Client: Which surface of the target does the binder cover?

Consultant: The target is a cytidine deaminase from Chloroflexota. The binder, a nanobody, lies along a helix near its N terminus and reaches a neighbouring loop and strand.

Client: Here are the sequences, numbered sequentially rather than by an antibody scheme.

Target: MVQPNVIDERKLNALKVLASQSAQNAYAPYSRYKVGAAVLVEDGRIYGGCNIENAAYPSGICAERVAIFKAVEAGHRKIIALAVSTANGGSPCGACRQVMREFLDDDTPIFILNGVGELVEEMKFSDLLPRSFGPEDLQISA

Starting binder: QVQLVETGGGLVQPGGSLRLSCTASGFTGDIFFMTWYRQAPGKQRELVAVIFTEYDQINYTDSVRGRFTISRDNTKNMVYLQMNSLKPEDTAVYYCNVDKPSSWGQGTQVTVSS

Folding the sequences together gives this model.
Amino acid sequence: MVQPNVIDERKLNALKVLASQSAQNAYAPYSRYKVGAAVLVEDGRIYGGCNIENAAYPSGICAERVAIFKAVEAGHRKIIALAVSTANGGSPCGACRQVMREFLDDDTPIFILNGVGELVEEMKFSDLLPRSFGPEDLQISA
Amino acid sequence: QVQLVETGGGLVQPGGSLRLSCTASGFTGDIFFMTWYRQAPGKQRELVAVIFTEYDQINYTDSVRGRFTISRDNTKNMVYLQMNSLKPEDTAVYYCNVDKPSSWGQGTQVTVSS
Repeated sequence: MVQPNVIDERKLNALKVLASQSAQNAYAPYSRYKVGAAVLVEDGRIYGGCNIENAAYPSGICAERVAIFKAVEAGHRKIIALAVSTANGGSPCGACRQVMREFLDDDTPIFILNGVGELVEEMKFSDLLPRSFGPEDLQISA
Repeated sequence: QVQLVETGGGLVQPGGSLRLSCTASGFTGDIFFMTWYRQAPGKQRELVAVIFTEYDQINYTDSVRGRFTISRDNTKNMVYLQMNSLKPEDTAVYYCNVDKPSSWGQGTQVTVSS
């Protein structure tokens, strides 16, 4: 059995703290629904994100994607855990699941938190987006 | 059992500065992150700042970014909060915490009034 130890209790607690704090920084004047997210990358660094709404609703961006994009811009290509915090313990949206598909493996743990930072559900990424379109579907001869 | 002792609070005028200190003791092993929280009268305790010790990654709540600075002693047992440009809305009891099982300390009162 692979023992990644990629998400021990200390790292889970760090994800909880950062996702919760990031939710407080949300720009959500239209829905008042604050979402925070945090991602852990292979070297132990973590990146937070919050939802950023837009008056033109389709131009808004979810917390999960903000966290992922910050990690990617910082040079990371593999996310080994993700937490999302919402008031009601809601699950990531479909667009966020496809963005996750690019940078998360099927067995990557996803932690759903409520508005007070308590774990509501733990799942693997493949539970969110089974049999998904991914980079291997675009293979082009080198 | 972890003991947390906060110091450095006081009464200051708007625009003033304070430096808070926290000592954590009564535990074994390394600390992975240290936090400052605050609680204003009639409000829930809120996270103000966090420092993650592995790479000294820091995050702040928006209302204090640019004004407050969290830092730690190289021993990993002390955490500080330098508070500049203080505003009346910063009035609260300030608490530290660490990533170990602990009870809250007594906190330190910060009062910003003209």

Consultant: Every structure and outcome here is computed, with no measurement behind it. Each variant changes the binder and is compared with the incumbent, the best design so far.

Client: How would you categorise phenylalanine 32 to leucine, in CDR1?

Consultant: As affinity-reducing in the prediction. The ring rests against the target's Arg10, Lys11 and Ala14, while leucine reaches only the first two. It probably covers too little of the helix, so the starting design stays.

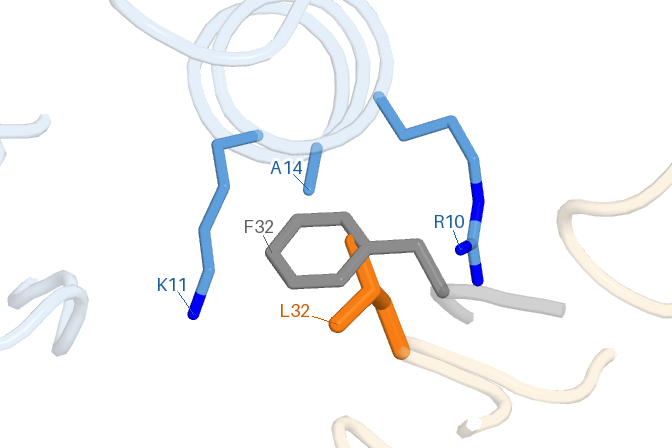
Phenylalanine 32 to leucine near target Arg10, Lys11 and Ala14, with the old side chain gray, the new one orange and target residues blue. Each close-up shows one of several predicted models, with close polar atoms joined by dashes; the text goes by what most predictions agree on, which may be fewer bonds.

Client: Does the phenylalanine 33 to threonine variant hold on more tightly?

Consultant: Seemingly not; its predicted grip loosens. This CDR1 ring covers the target's Asn13, Ala14 and Val17, whereas threonine only grazes the helix. The likely cost is buried nonpolar surface.

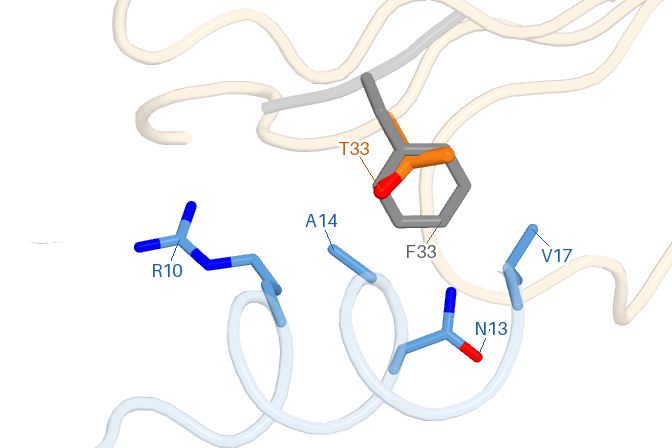
Phenylalanine 33 to threonine beside target Arg10, Asn13, Ala14 and Val17.

Client: Would phenylalanine 32 to tryptophan, valine 50 to leucine and tyrosine 55 to aspartate be worth keeping together?

Consultant: No, predicted binding declines sharply. In the incumbent's CDR2, Val50 touches target Val17, and Tyr55 lies against target Arg45 and hydrogen-bonds to the backbone of target Asp43. The variant has no reliable placement, so I cannot single out a culprit.

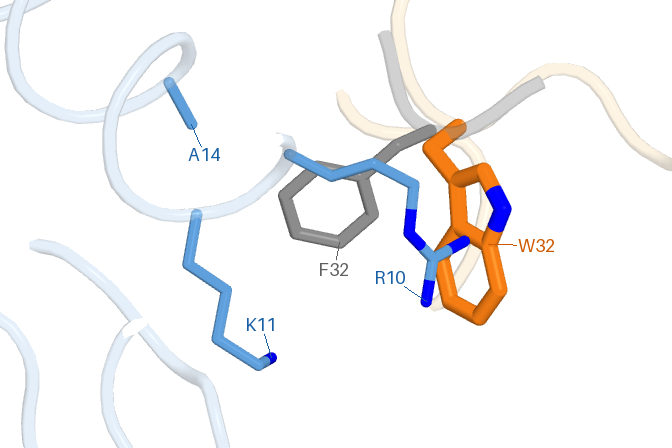
Phenylalanine 32 to tryptophan, overlaid on the earlier pose, near target Arg10, Lys11 and Ala14.

Client: What happens if we go with phenylalanine 52 to leucine, in CDR2?

Consultant: Modelled binding gets weaker. The side chain keeps target Ile46 but trades target Ala14 for Leu18. The binder's Gln57 also leaves target Arg45, and its Tyr60 loses a backbone hydrogen bond to target Asn25, so the cost may lie in those wider adjustments.

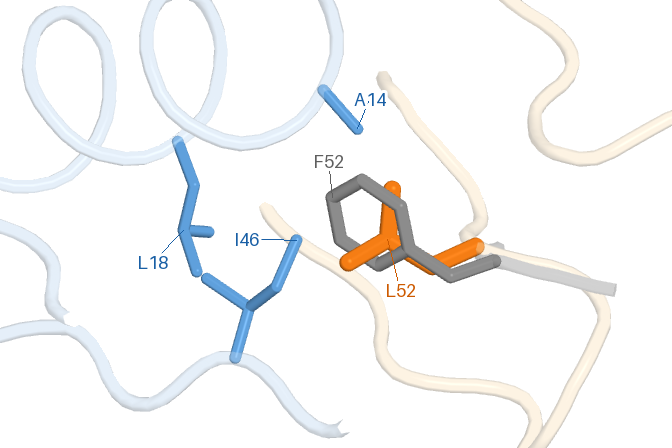
Phenylalanine 52 to leucine among target Ala14, Leu18 and Ile46.

Client: Where would you class phenylalanine 32 to tyrosine, valine 50 to threonine and phenylalanine 52 to isoleucine, combined?

Consultant: As predicted to enhance affinity, making this the new incumbent. Tyr32 stays against target Arg10 and Lys11 and adds a hydrogen bond to the backbone of target Gly44. Thr50 moves from target Val17 to Leu18, and Ile52 meets target Leu18 and Ile46. Leucine reaches those same two residues in the previous variant, so that pairing alone cannot explain the gain. The credit belongs to the set.

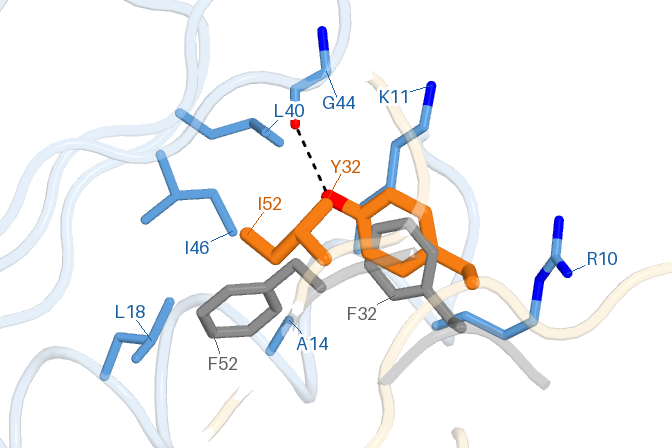
Phenylalanine 32 to tyrosine and phenylalanine 52 to isoleucine, with target Arg10, Lys11, Ala14, Leu18, Gly44 and Ile46.

Client: Is the grip tighter with aspartate 99 to phenylalanine, in CDR3?

Consultant: Apparently not; it loosens greatly in the model. Asp99 forms a salt bridge with target Arg10 and a backbone hydrogen bond to target Asn13. Phenylalanine offers bulk with no charge to match the arginine, which may be why no convincing pose emerges.

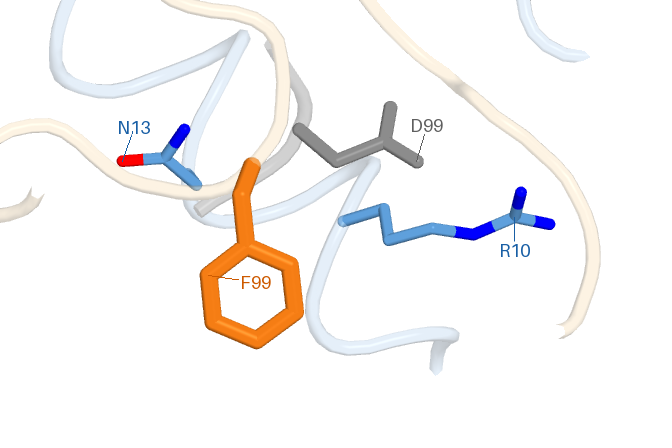
Aspartate 99 to phenylalanine, overlaid on the earlier pose, near target Arg10 and Asn13.

Client: Is serine 102 to aspartate worth adopting?

Consultant: Not especially; predicted binding barely changes, and the incumbent stands. Neither side chain at this CDR3 position touches the target steadily. The binder's Lys100 loses a salt bridge to target Glu9, and its Asp99 loses the bond to target Asn13, without evident cost.

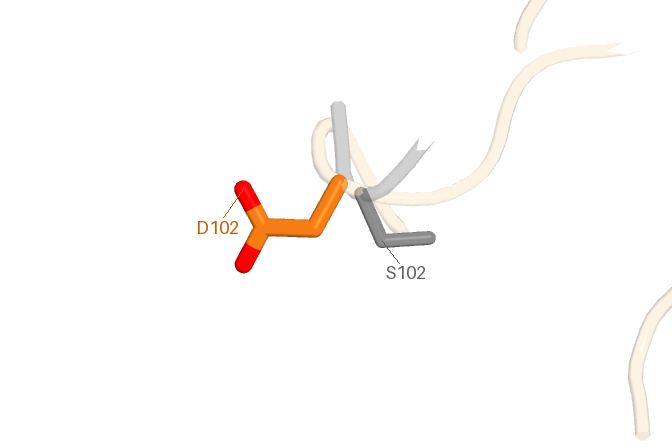
Serine 102 to aspartate, with no target residue close enough to draw.

Client: What does phenylalanine 33 to valine do to binding?

Consultant: It is expected to weaken it. Here the ring spans target Ala14, Val17 and Leu18, and valine retains only Ala14. Since threonine also falls short, being nonpolar seems insufficient without the reach.

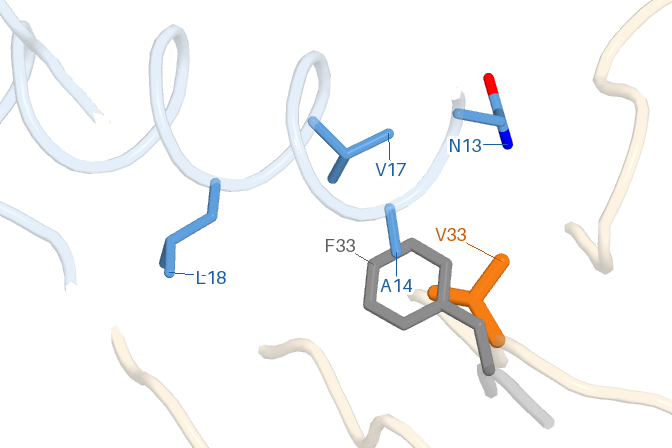
Phenylalanine 33 to valine beside target Asn13, Ala14, Val17 and Leu18.

Client: Which category fits isoleucine 31 to proline, in CDR1?

Consultant: Affinity-neutral, as modelled. Both residues only brush target Arg10, so there is probably little to gain or lose. Isoleucine stays.

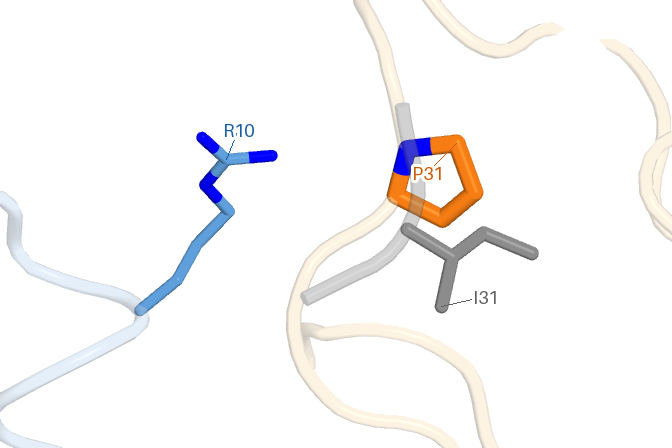
Isoleucine 31 to proline near target Arg10.

Client: Does aspartate 99 to tyrosine give a firmer hold?

Consultant: Seemingly not; the predicted hold is far looser. Tyrosine gives up the salt bridge and packing with target Arg10 and scarcely reaches target Asn13. Together with the phenylalanine result, this suggests a neutral ring is a poor substitute for the acid.

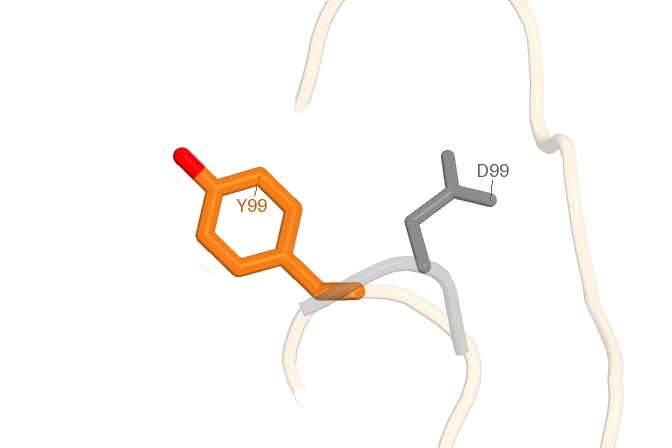
Aspartate 99 to tyrosine, with the old binder overlaid on the new pose and no target residue close enough to draw.

Client: Would you keep asparagine 59 to glutamine together with aspartate 99 to glutamate?

Consultant: Yes, computed binding improves, and this becomes the incumbent. In CDR2, Asn59 merely touches target Leu18. The longer Gln59 lies against target Leu18 and Gln21 and hydrogen-bonds to both and to target Ser22. Glu99 preserves the salt bridge with target Arg10, though not the bond to target Asn13. The glutamine's network is a plausible source of the gain, but neither change is tested alone.

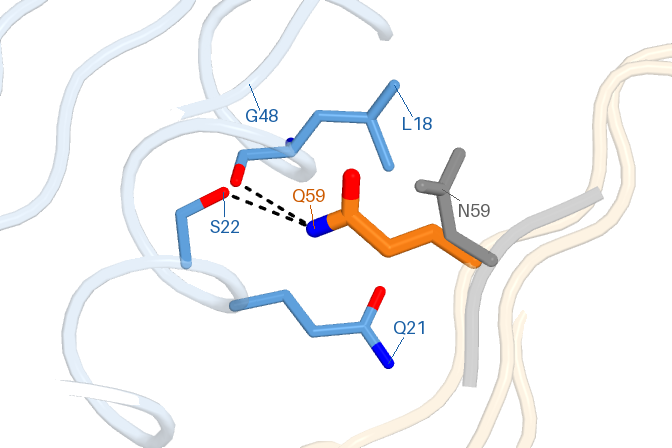
Asparagine 59 to glutamine beside target Leu18, Gln21 and Ser22.

Client: What if we go with phenylalanine 33 to asparagine and threonine 50 to histidine?

Consultant: Predicted binding gets much weaker, with no trustworthy pose. The pair removes the ring over target Ala14 and Val17, plus a threonine that now touches target Leu18 and hydrogen-bonds to target Gln21. Either loss could matter.

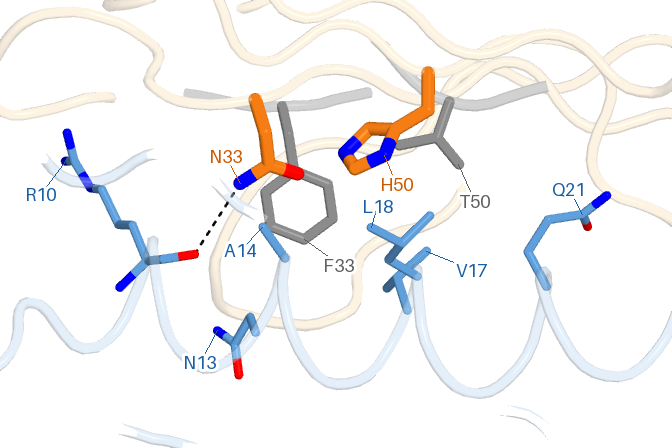
Phenylalanine 33 to asparagine and threonine 50 to histidine along target Asn13, Ala14, Val17, Leu18 and Gln21.

Client: How do you categorise phenylalanine 33 to tryptophan, threonine 50 to serine and glutamate 54 to aspartate?

Consultant: As strongly affinity-reducing in the model, which cannot place the variant with confidence. Tryptophan may crowd the helix, serine lacks threonine's methyl group, and aspartate shortens the CDR2 side chain that forms a salt bridge with target Lys11. These possibilities cannot be separated.

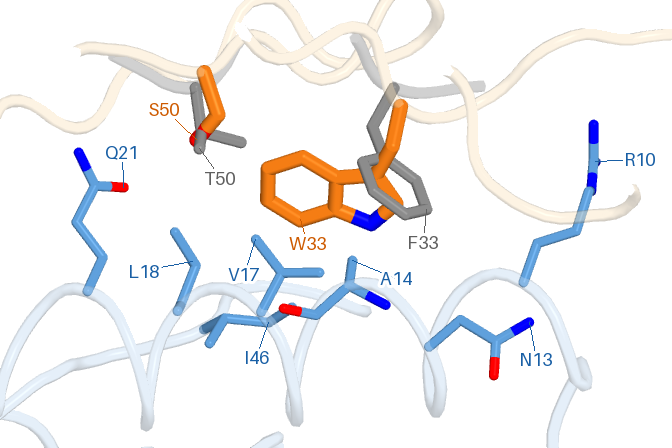
Phenylalanine 33 to tryptophan and threonine 50 to serine, overlaid on the earlier pose, near target Asn13, Ala14, Val17, Leu18 and Gln21.

Client: Does the variant with glutamate 54 to histidine and glutamine 59 to valine hold on better?

Consultant: Apparently not; its predicted grip is much looser. The pose shifts, with His54 meeting target Arg45 and Ile46 instead of pairing with target Lys11. Val59 touches target Gln21 and Gln24 but makes none of the glutamine's hydrogen bonds. Losing both polar attachments may let the binder slide.

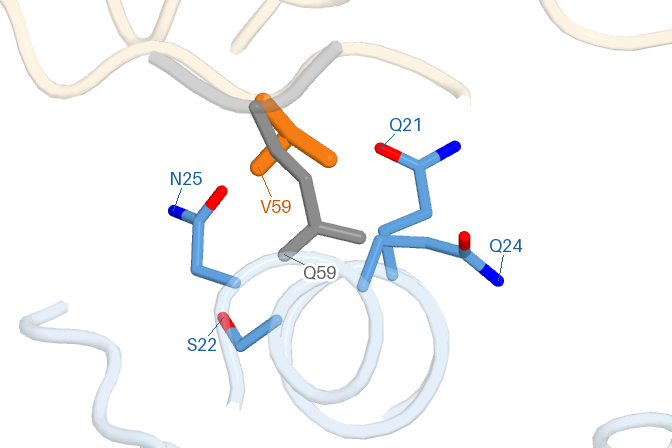
Glutamine 59 to valine, with the old binder overlaid on the new pose, near target Gln21, Ser22, Gln24 and Asn25.

Client: Would threonine 50 to alanine be worth keeping?

Consultant: No, modelled binding declines steeply. Alanine hardly reaches target Leu18 and cannot replace the hydrogen bond to target Gln21. The binder's framework Leu47 also loses contacts with target Ser20 and Gln24. The position seems to need a compact, branched side chain to fill it.

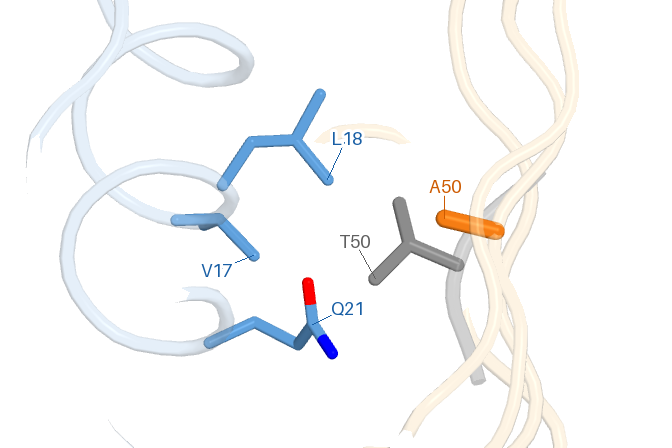
Threonine 50 to alanine beside target Val17, Leu18 and Gln21.

Client: What happens with proline 101 to threonine, in CDR3?

Consultant: Predicted binding improves, giving a new incumbent. Neither residue has a lasting target contact, but the binder's neighbouring Lys100 now settles against target Asn13 and Val17. Removing proline's backbone constraint may let the loop approach the helix.

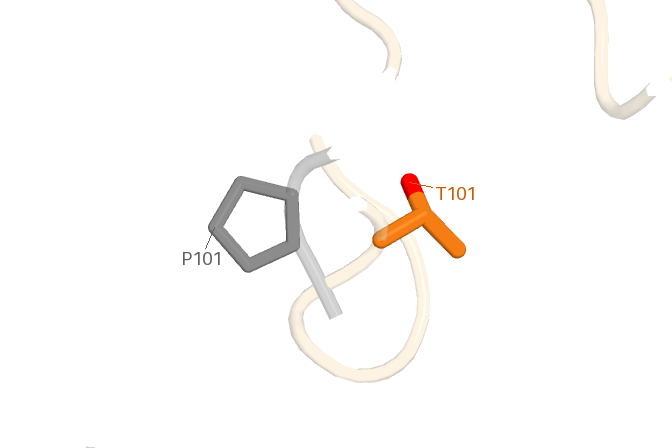
Proline 101 to threonine, with no target residue close enough to draw.

Client: Which design is best overall?

Consultant: That last variant, predicted to bind far better than the start, with a confidently modelled interface. It carries Tyr32, Thr50, Ile52, Gln59, Glu99 and Thr101.

Final binder: QVQLVETGGGLVQPGGSLRLSCTASGFTGDIYFMTWYRQAPGKQRELVATIITEYDQIQYTDSVRGRFTISRDNTKNMVYLQMNSLKPEDTAVYYCNVEKTSSWGQGTQVTVSS

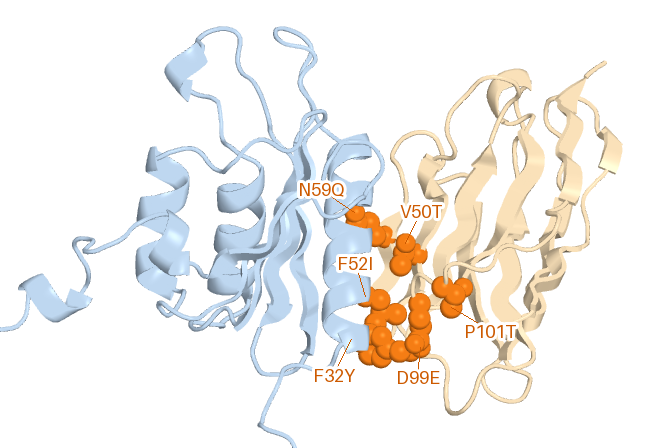
The final complex, with the target pale blue, the binder pale orange and the side chains that differ from the start as orange spheres.

Client: So what does this target want from a binder?

Consultant: The predictions favor covering the helix's nonpolar patch of Ala14, Val17 and Leu18 with the binder's Phe33, Thr50 and Ile52. At the helix's basic end, they favor an aromatic ring at binder position 32 and acids at 54 and 99, facing target Lys11 and Arg10, although the final Glu99 shows packing without a steady salt bridge. At the polar end, they favor the binder's Gln59 bonding to target Gln21 and Ser22, with framework contacts to target Gln24 and Asn25. The binder's Tyr55 and Gln57 hold the adjoining loop and strand, and threonine is preferred to proline at binder position 101.

They disfavor small side chains at binder position 33, alanine at 50, aromatic rings at 99, and lone leucine substitutions at 32 or 52. Binder positions 31 and 102 appear indifferent to the changes tried.